Interviewer: Which surface of the target does this nanobody cover?

Designer: A patch of strands, neighbouring loops and a short helical stretch on the FAD-binding FR-type domain of the probable dihydroorotate dehydrogenase B (NAD(+)) electron transfer subunit from Methanocaldococcus jannaschii. All structures and outcomes here are model predictions, so experiments might disagree.

Interviewer: The target sequence is EKPVICRIKEIIEESPTVKTFVVDKDFDFKPGQFAMLWLPGVDEKPFGFSSKNSFSVARVGEFTKKMHELKEGDIIGVRGPYGTYFEP

The starting nanobody, our first incumbent, is DVQLVESGGGVVQPGGSLRLSCVASGYTSGIVLMGWYRQAPGKEREKVAHIIGRVNTEYADSAKGRFTISRDESKNTVYLQMNSLRPEDTAAYYCRALKLDRDPSYWGQGTLVTVSS

Co-folded model of the target and the binder:
Amino acid sequence: EKPVICRIKEIIEESPTVKTFVVDKDFDFKPGQFAMLWLPGVDEKPFGFSSKNSFSVARVGEFTKKMHELKEGDIIGVRGPYGTYFEP
Amino acid sequence: DVQLVESGGGVVQPGGSLRLSCVASGYTSGIVLMGWYRQAPGKEREKVAHIIGRVNTEYADSAKGRFTISRDESKNTVYLQMNSLRPEDTAAYYCRALKLDRDPSYWGQGTLVTVSS
């Protein structure tokens, strides 16, 4: 499906390497579900929900470094929720 | 930390069928997307099909109606059933995996598919 276009409302610095991105849309998710976060012109990667409207992202590679460069008001895409339960 | 091994490629005549397999091994906990991409000579690598989560499938327009992606959850294996093959499907086919909350993509070595009369 097409991503839902969201604006970042708030960025919370949880630690030197982890930020939580709060978006302007709510998602009805269950524990173990995730979303594909889309950075226009860059890529799309899977992240778990921290809440109905937030995602916690650790800076560990090129995509997540670019996520950490985002500011309030910036646009991301969200597809999901996907999955029912976390299973290996 | 994840290894992907494709198999099932080969030479087939137009209208024929092939089934590709991709087995994931190593540190596979957390894989939430597996899929197939292809690259023809001189072209960019392009999406063919994804399985996202347990049941969600997606297809490129060029694959819809002819290709079916499926998985065997017990074996960490993903399949691509390719029917009604055309010369335009000639390419190296690559398996891709993504882990939850992780940045890297994992790719296989590729398996060649040649469709020729």

Numbering is sequential along each chain. Substituted residues are the binder's, and those they touch are the target's.

The first mutant pairs R54H with L100W. Arg54 has no steady partner, while Leu100 in CDR3 packs on Phe34, Pro46 and Phe47. Does binding strengthen?

Designer: No, predicted binding weakens greatly. The pose changes, with Trp100 against Lys2, Pro3 and Trp38, and His54 unengaged. Tryptophan may be too bulky for leucine's place.

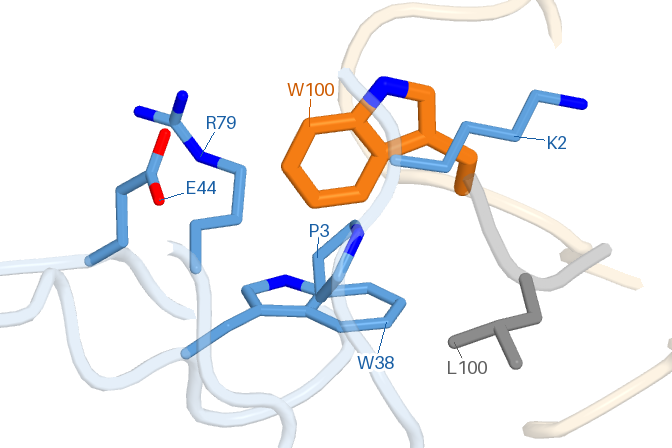
L100W with target Lys2, Pro3 and Trp38; in close-ups the old side chain is gray, the new orange and the target blue. Each close-up shows one of several predicted models, with close polar atoms joined by dashes; some don't hold up in repeat predictions, and the text doesn't count them.

Interviewer: Rank E58P, D103A and S105Y against the incumbent. Glu58 forms a salt bridge with Arg79. Asp103 and Ser105 bond to Lys45, and Asp103 also hydrogen-bonds along Gly61 to Thr64.

Designer: The incumbent is predicted to bind far more strongly. The mutant has no reliable pose. Alanine cannot make aspartate's side-chain bonds, a plausible cause among the three changes.

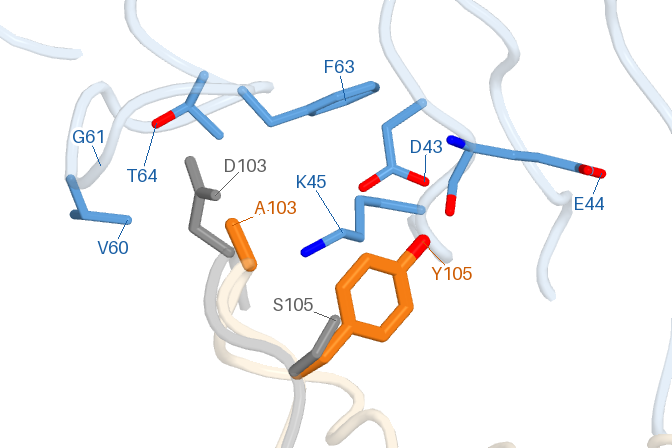
D103A and S105Y with target Lys45, Gly61, Phe63 and Thr64.

Interviewer: Is R54Y with E58L, replacing the unengaged arginine and Arg79's partner, worse at binding?

Designer: Yes, far worse in the model, with no dependable placement. Either substitution could be responsible.

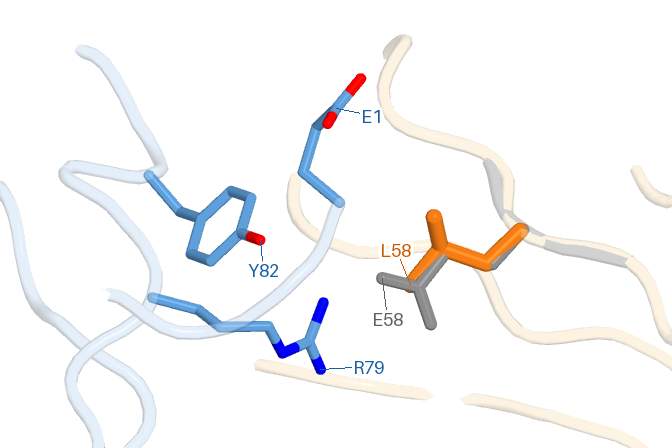
E58L with target Arg79 and Tyr82.

Interviewer: Asn56 rests on Tyr82, Leu100 on its hydrophobic patch and Ser105 by Lys45. After N56L, L100I and S105F, is binding more or less avid?

Designer: Much less, the model suggests, and the pose is uncertain. Isoleucine's branching may fit poorly, but two polar side chains also disappear.

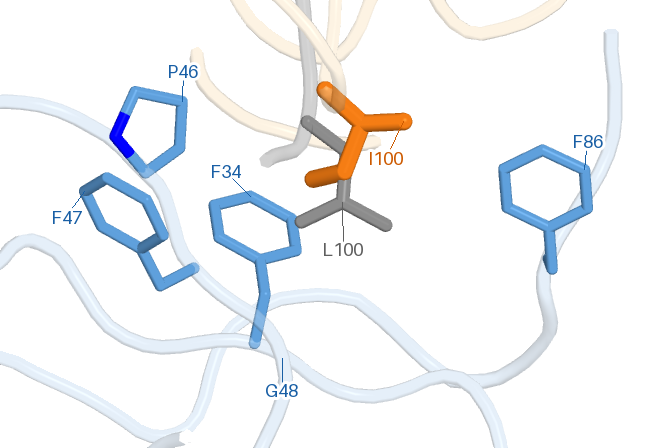
L100I with target Phe34, Pro46 and Phe47.

Interviewer: Would I52M, R54Q and P104D loosen the hold? Ile52 packs on Phe34 and Tyr82, Arg54 is free, and Pro104 grazes Lys45.

Designer: No, the predicted hold is about the same. Met52 keeps only Tyr82, Gln54 brushes Thr84 and Tyr85, and Asp104 still grazes Lys45. New CDR1 packing on Tyr85 and Phe86 may offset Asp103's lost salt bridge. The incumbent stays.

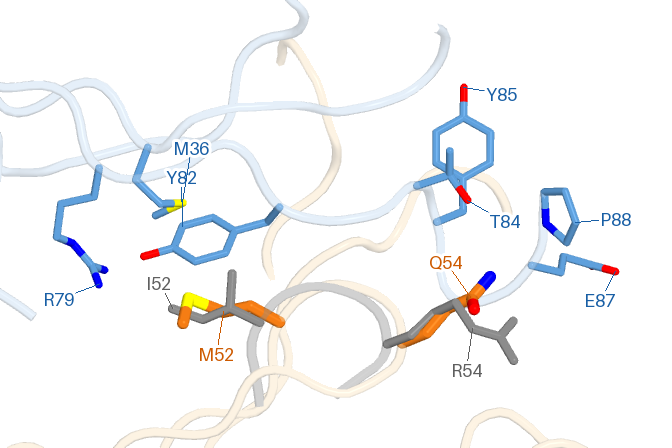
I52M and R54Q with target Tyr82, Thr84 and Tyr85.

Interviewer: Do V32K, L33M and R102E weaken the interaction? Val32 packs on Phe34 and Pro46, Leu33 on Met36, and Arg102 skims Lys45 and Pro46.

Designer: No, the modelled interaction is essentially unaffected, and they are not kept. Lys32 retains valine's partners, presumably through its hydrocarbon stem. Met33 leaves Met36, which the binder's Ile52 picks up, and Glu102 skims Lys45.

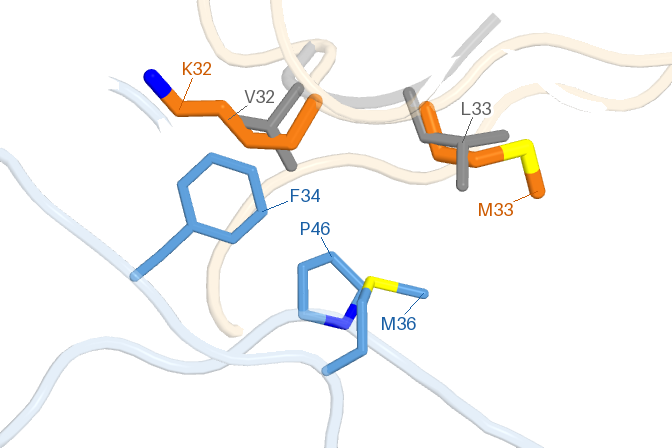
V32K and L33M with target Phe34, Met36 and Pro46.

Interviewer: Do N56W, L98D and D101L bring stronger binding? Asn56 touches Tyr82, Leu98 packs on Lys45 and Pro46, and Asp101 bonds to the backbone of Pro46 and Gly48.

Designer: No, predicted binding drops sharply, with no settled pose. Putting charge at a packing position and grease at a hydrogen-bonding one could both hurt.

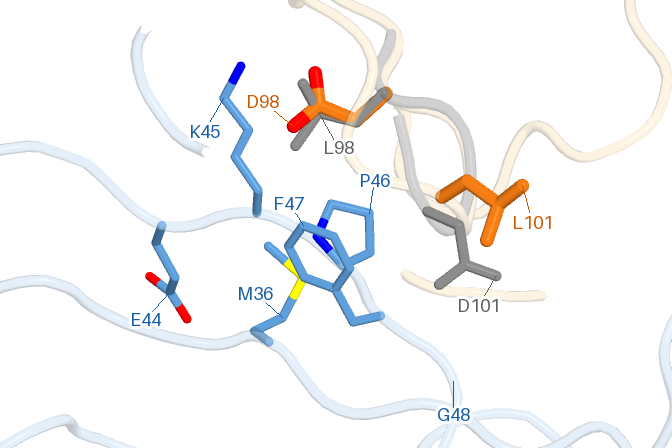
D101L and L98D with target Lys45, Pro46 and Gly48.

Interviewer: Rank G53K, D101E and R102E against the incumbent. Gly53 brushes Phe34 and Gly83, Asp101 holds the target backbone, and Arg102 is peripheral.

Designer: The incumbent is the stronger in prediction. Glu101 keeps the backbone bonds and adds Phe47, while Lys53 and Glu102 find no steady partner. These contacts don't explain the decline.

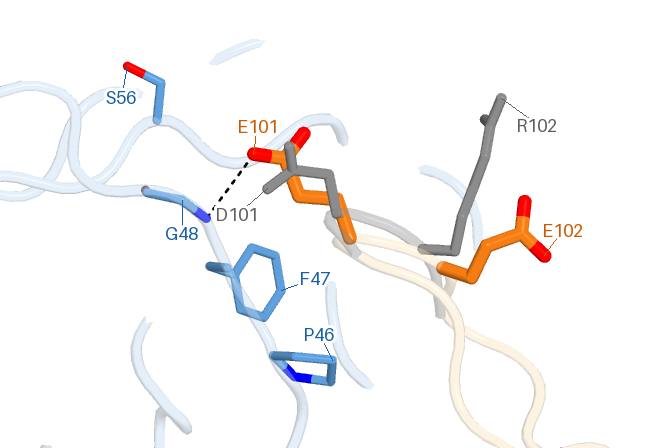
D101E and R102E with target Pro46, Phe47 and Gly48.

Interviewer: Is the R96Y, L98H and D103L mutant worse? Arg96 pairs with Asp43, Leu98 lies on Lys45 and Pro46, and Asp103 reaches the helix at Thr64.

Designer: Yes, it is predicted to be far worse, without a trustworthy pose. Removing both charged anchors probably contributes.

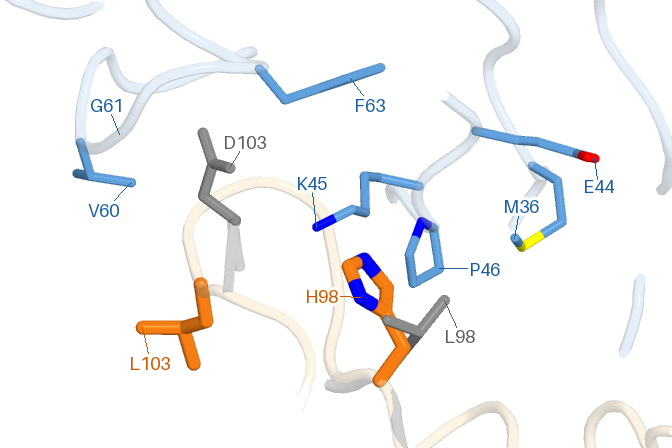
D103L and L98H with target Lys45, Pro46 and Gly61.

Interviewer: After S29L, V32I and G53L, is binding more or less avid? Ser29 is unengaged, Val32 covers Phe34 and Pro46, and Gly53 lies near Phe34.

Designer: Far less, by prediction, and no clear pose emerges. Added bulk around Phe34 might crowd the fit.

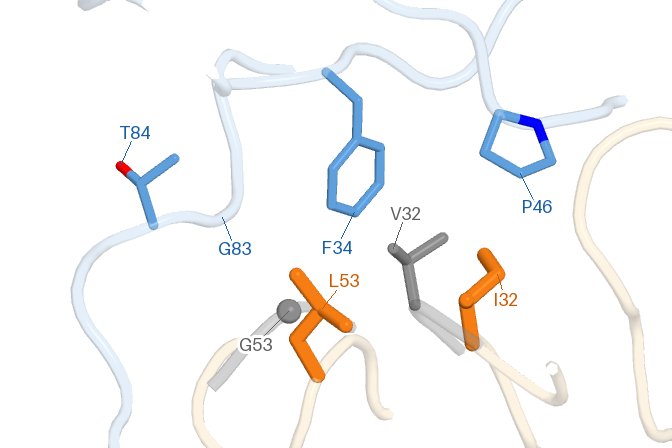
V32I and G53L with target Phe34, Pro46 and Gly83.

Interviewer: Would V32I, L98M and D101E loosen the hold? All three original residues touch Pro46.

Designer: Yes, the computed hold loosens greatly. Each keeps its partners, Met98 adding Met36 and Glu101 adding Phe47, but the binder's Asp103 loses hydrogen bonds to Lys45 and Gly61. Longer side chains may nudge CDR3 out of position.

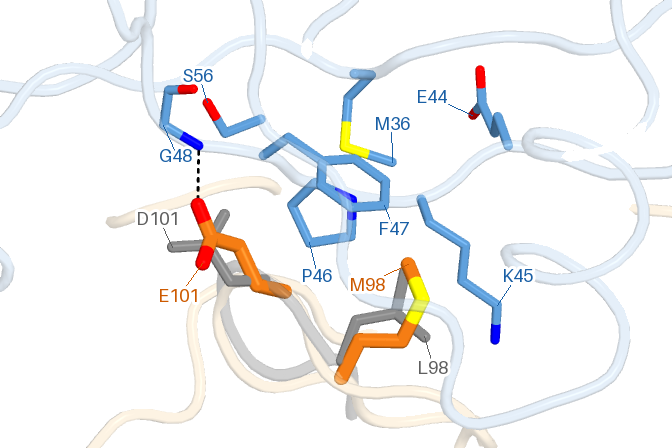
L98M and D101E with target Met36, Lys45, Pro46 and Phe47.

Interviewer: Do L98Q and D101N weaken the interaction? They replace the leucine on Lys45 and Pro46 and the aspartate bonded to Pro46 and Gly48.

Designer: Yes, severely in the model, leaving the pose unresolved. Polar glutamine may be a poor cover for the proline ring, though this pair cannot separate the effects.

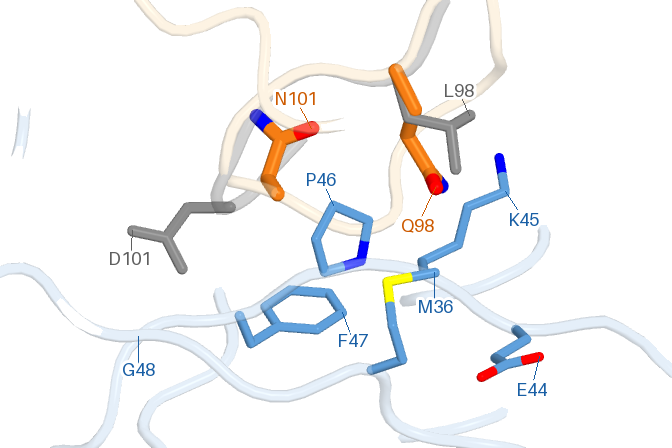
D101N and L98Q with target Lys45, Pro46 and Gly48.

Interviewer: Does L33Y with D101N bring stronger binding? Leu33 packs on Met36, and Asp101 bonds to Pro46 and Gly48.

Designer: Yes, stronger binding is predicted, making this the incumbent. Tyr33 stays on Met36, and Asn101 keeps the backbone bonds and adds Phe47, although Asp103 loses its salt bridge. An aromatic ring may suit methionine, and a neutral amide may bury more easily than a carboxylate. Credit is unassigned, but L98Q now looks the likelier problem in the previous mutant.

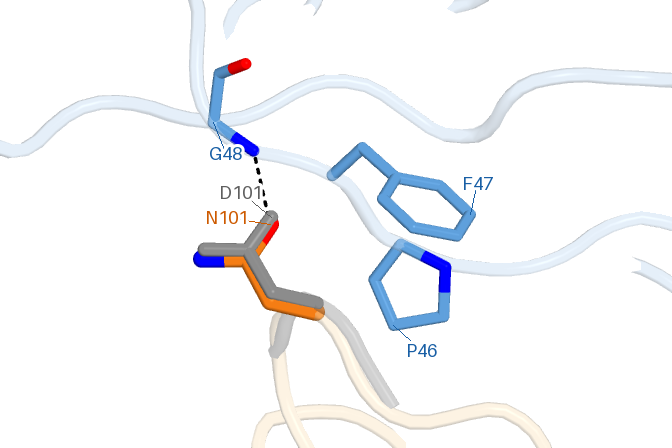
D101N with target Pro46, Phe47 and Gly48.

Interviewer: Rank L100A with D103E against this incumbent. Leu100 covers Phe34, Pro46 and Phe47, and Asp103 bonds to Gly61, Phe63 and Thr64.

Designer: The incumbent is expected to bind far more strongly, and the mutant cannot be placed reliably. Alanine probably leaves a gap, and glutamate may overreach.

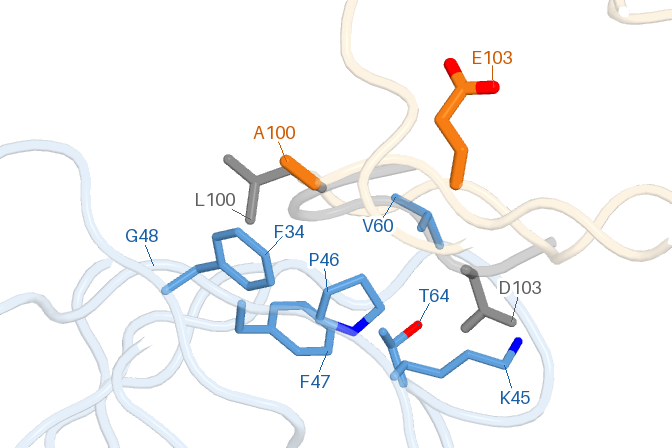
D103E and L100A with target Phe34, Pro46 and Thr64.

Interviewer: Is R96Q with L100K worse? Arg96 pairs with Asp43, and Leu100 fills that same hydrophobic patch.

Designer: Yes, far worse, the model says. Gln96 has no partner. Lys100 keeps Phe34 and bonds to the Gly32 backbone but leaves Pro46 and Phe47. Both losses probably matter.

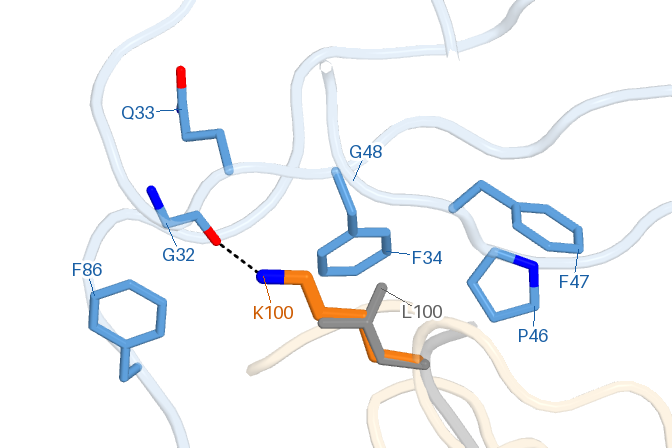
L100K with target Gly32, Phe34, Pro46 and Phe47.

Interviewer: After G53T, E58G and R102E, is binding more or less avid? Gly53 grazes Phe34, Arg102 grazes Pro46, and Glu58 pairs with Arg79 but now also lies against Glu1.

Designer: More avid in prediction, so this becomes the incumbent. Thr53 packs on Phe34, Gly58 is unengaged, and Glu102 still grazes Pro46. Modest extra packing and relief of repulsion from Glu1 may both help. Glu58's salt bridge appears dispensable here.

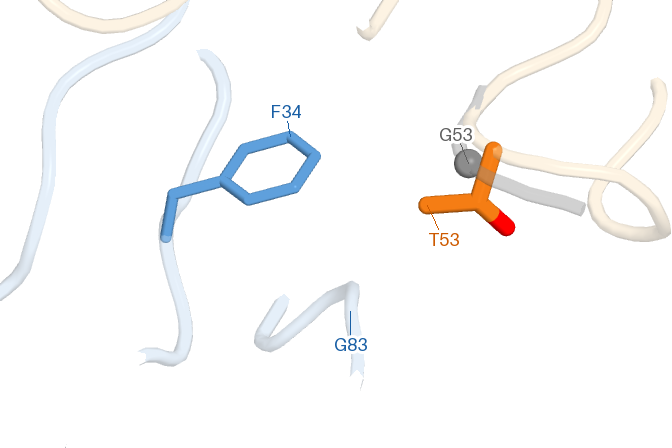
G53T with target Phe34 and Gly83.

Interviewer: Would Y33F and I52V loosen the hold? Tyr33 packs on Met36, and Ile52 on Phe34, Met36 and Tyr82.

Designer: No, the predicted hold is about unchanged, and the incumbent stays. Phe33 keeps Met36, while Val52 keeps only the aromatic partners. The tyrosine hydroxyl seems unnecessary.

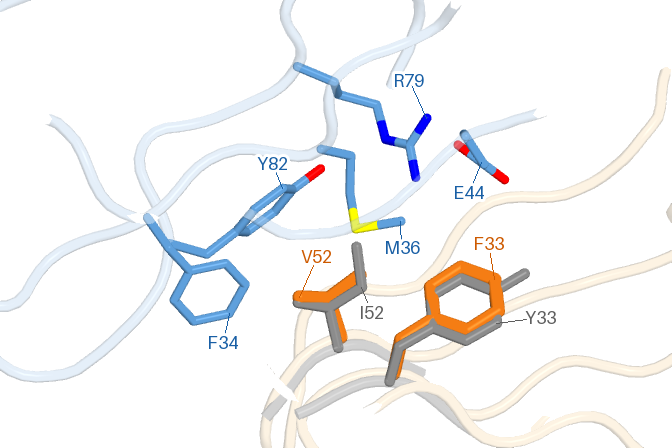
I52V and Y33F with target Phe34, Met36 and Tyr82.

Interviewer: Do I52M and L100Y weaken the interaction? Ile52 spans Phe34, Met36 and Tyr82, and Leu100 spans Phe34, Pro46 and Phe47.

Designer: Yes, the modelled interaction weakens greatly. Met52 keeps its partners, but Tyr100 trades Pro46 and Phe47 for Gly48 and Tyr85. Asp103's restored salt bridge and extra Thr53 packing don't compensate. Since I52M was tolerated earlier, the ring is the likelier cause.

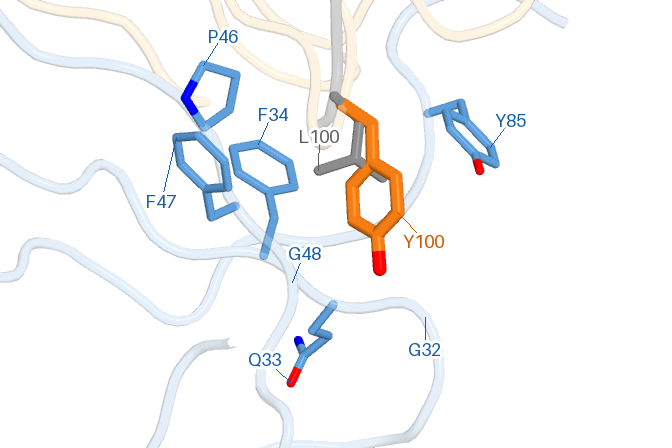
L100Y with target Phe34, Pro46, Phe47, Gly48 and Tyr85.

Interviewer: Which design is best overall?

Designer: The one carrying L33Y, G53T, E58G, D101N and R102E, predicted to bind far better than the start, with a confidently modelled interface. Its sequence is DVQLVESGGGVVQPGGSLRLSCVASGYTSGIVYMGWYRQAPGKEREKVAHIITRVNTGYADSAKGRFTISRDESKNTVYLQMNSLRPEDTAAYYCRALKLNEDPSYWGQGTLVTVSS

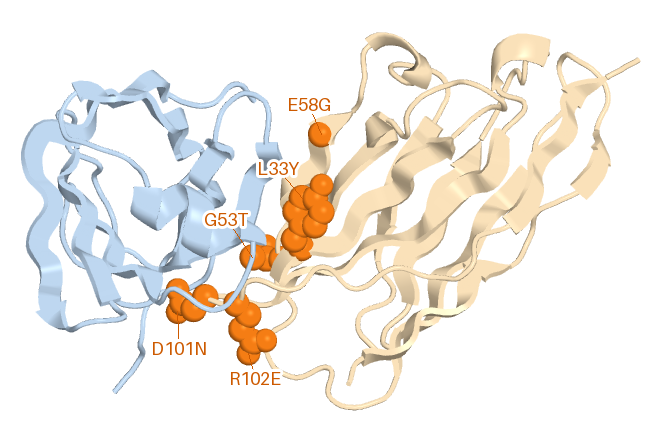
The final complex, target pale blue and binder pale orange, with side chains that differ from the start as orange spheres.

Interviewer: What does this target want from a binder?

Designer: The predictions favor a closely fitted CDR3. Binder Leu98 and Leu100 cover target Lys45, Pro46, Phe34 and Phe47, while Asn101 bonds to the Pro46 and Gly48 backbone. Binder Asp103 hydrogen-bonds to the helix at Phe63 and Thr64, Ser105 bonds to Lys45, and Arg96 and framework Lys47 pair with target Asp43 and Glu44.

Around that core, they favor an aromatic at binder position 33 against Met36, an aliphatic at 52 against Phe34 and Tyr82, and a compact threonine at 53. Positions 58 and 102 need no charged partner. They disfavor replacing Leu98, Leu100, Arg96 or Asp103, or lengthening 101 to glutamate, though each of those changes came with other substitutions.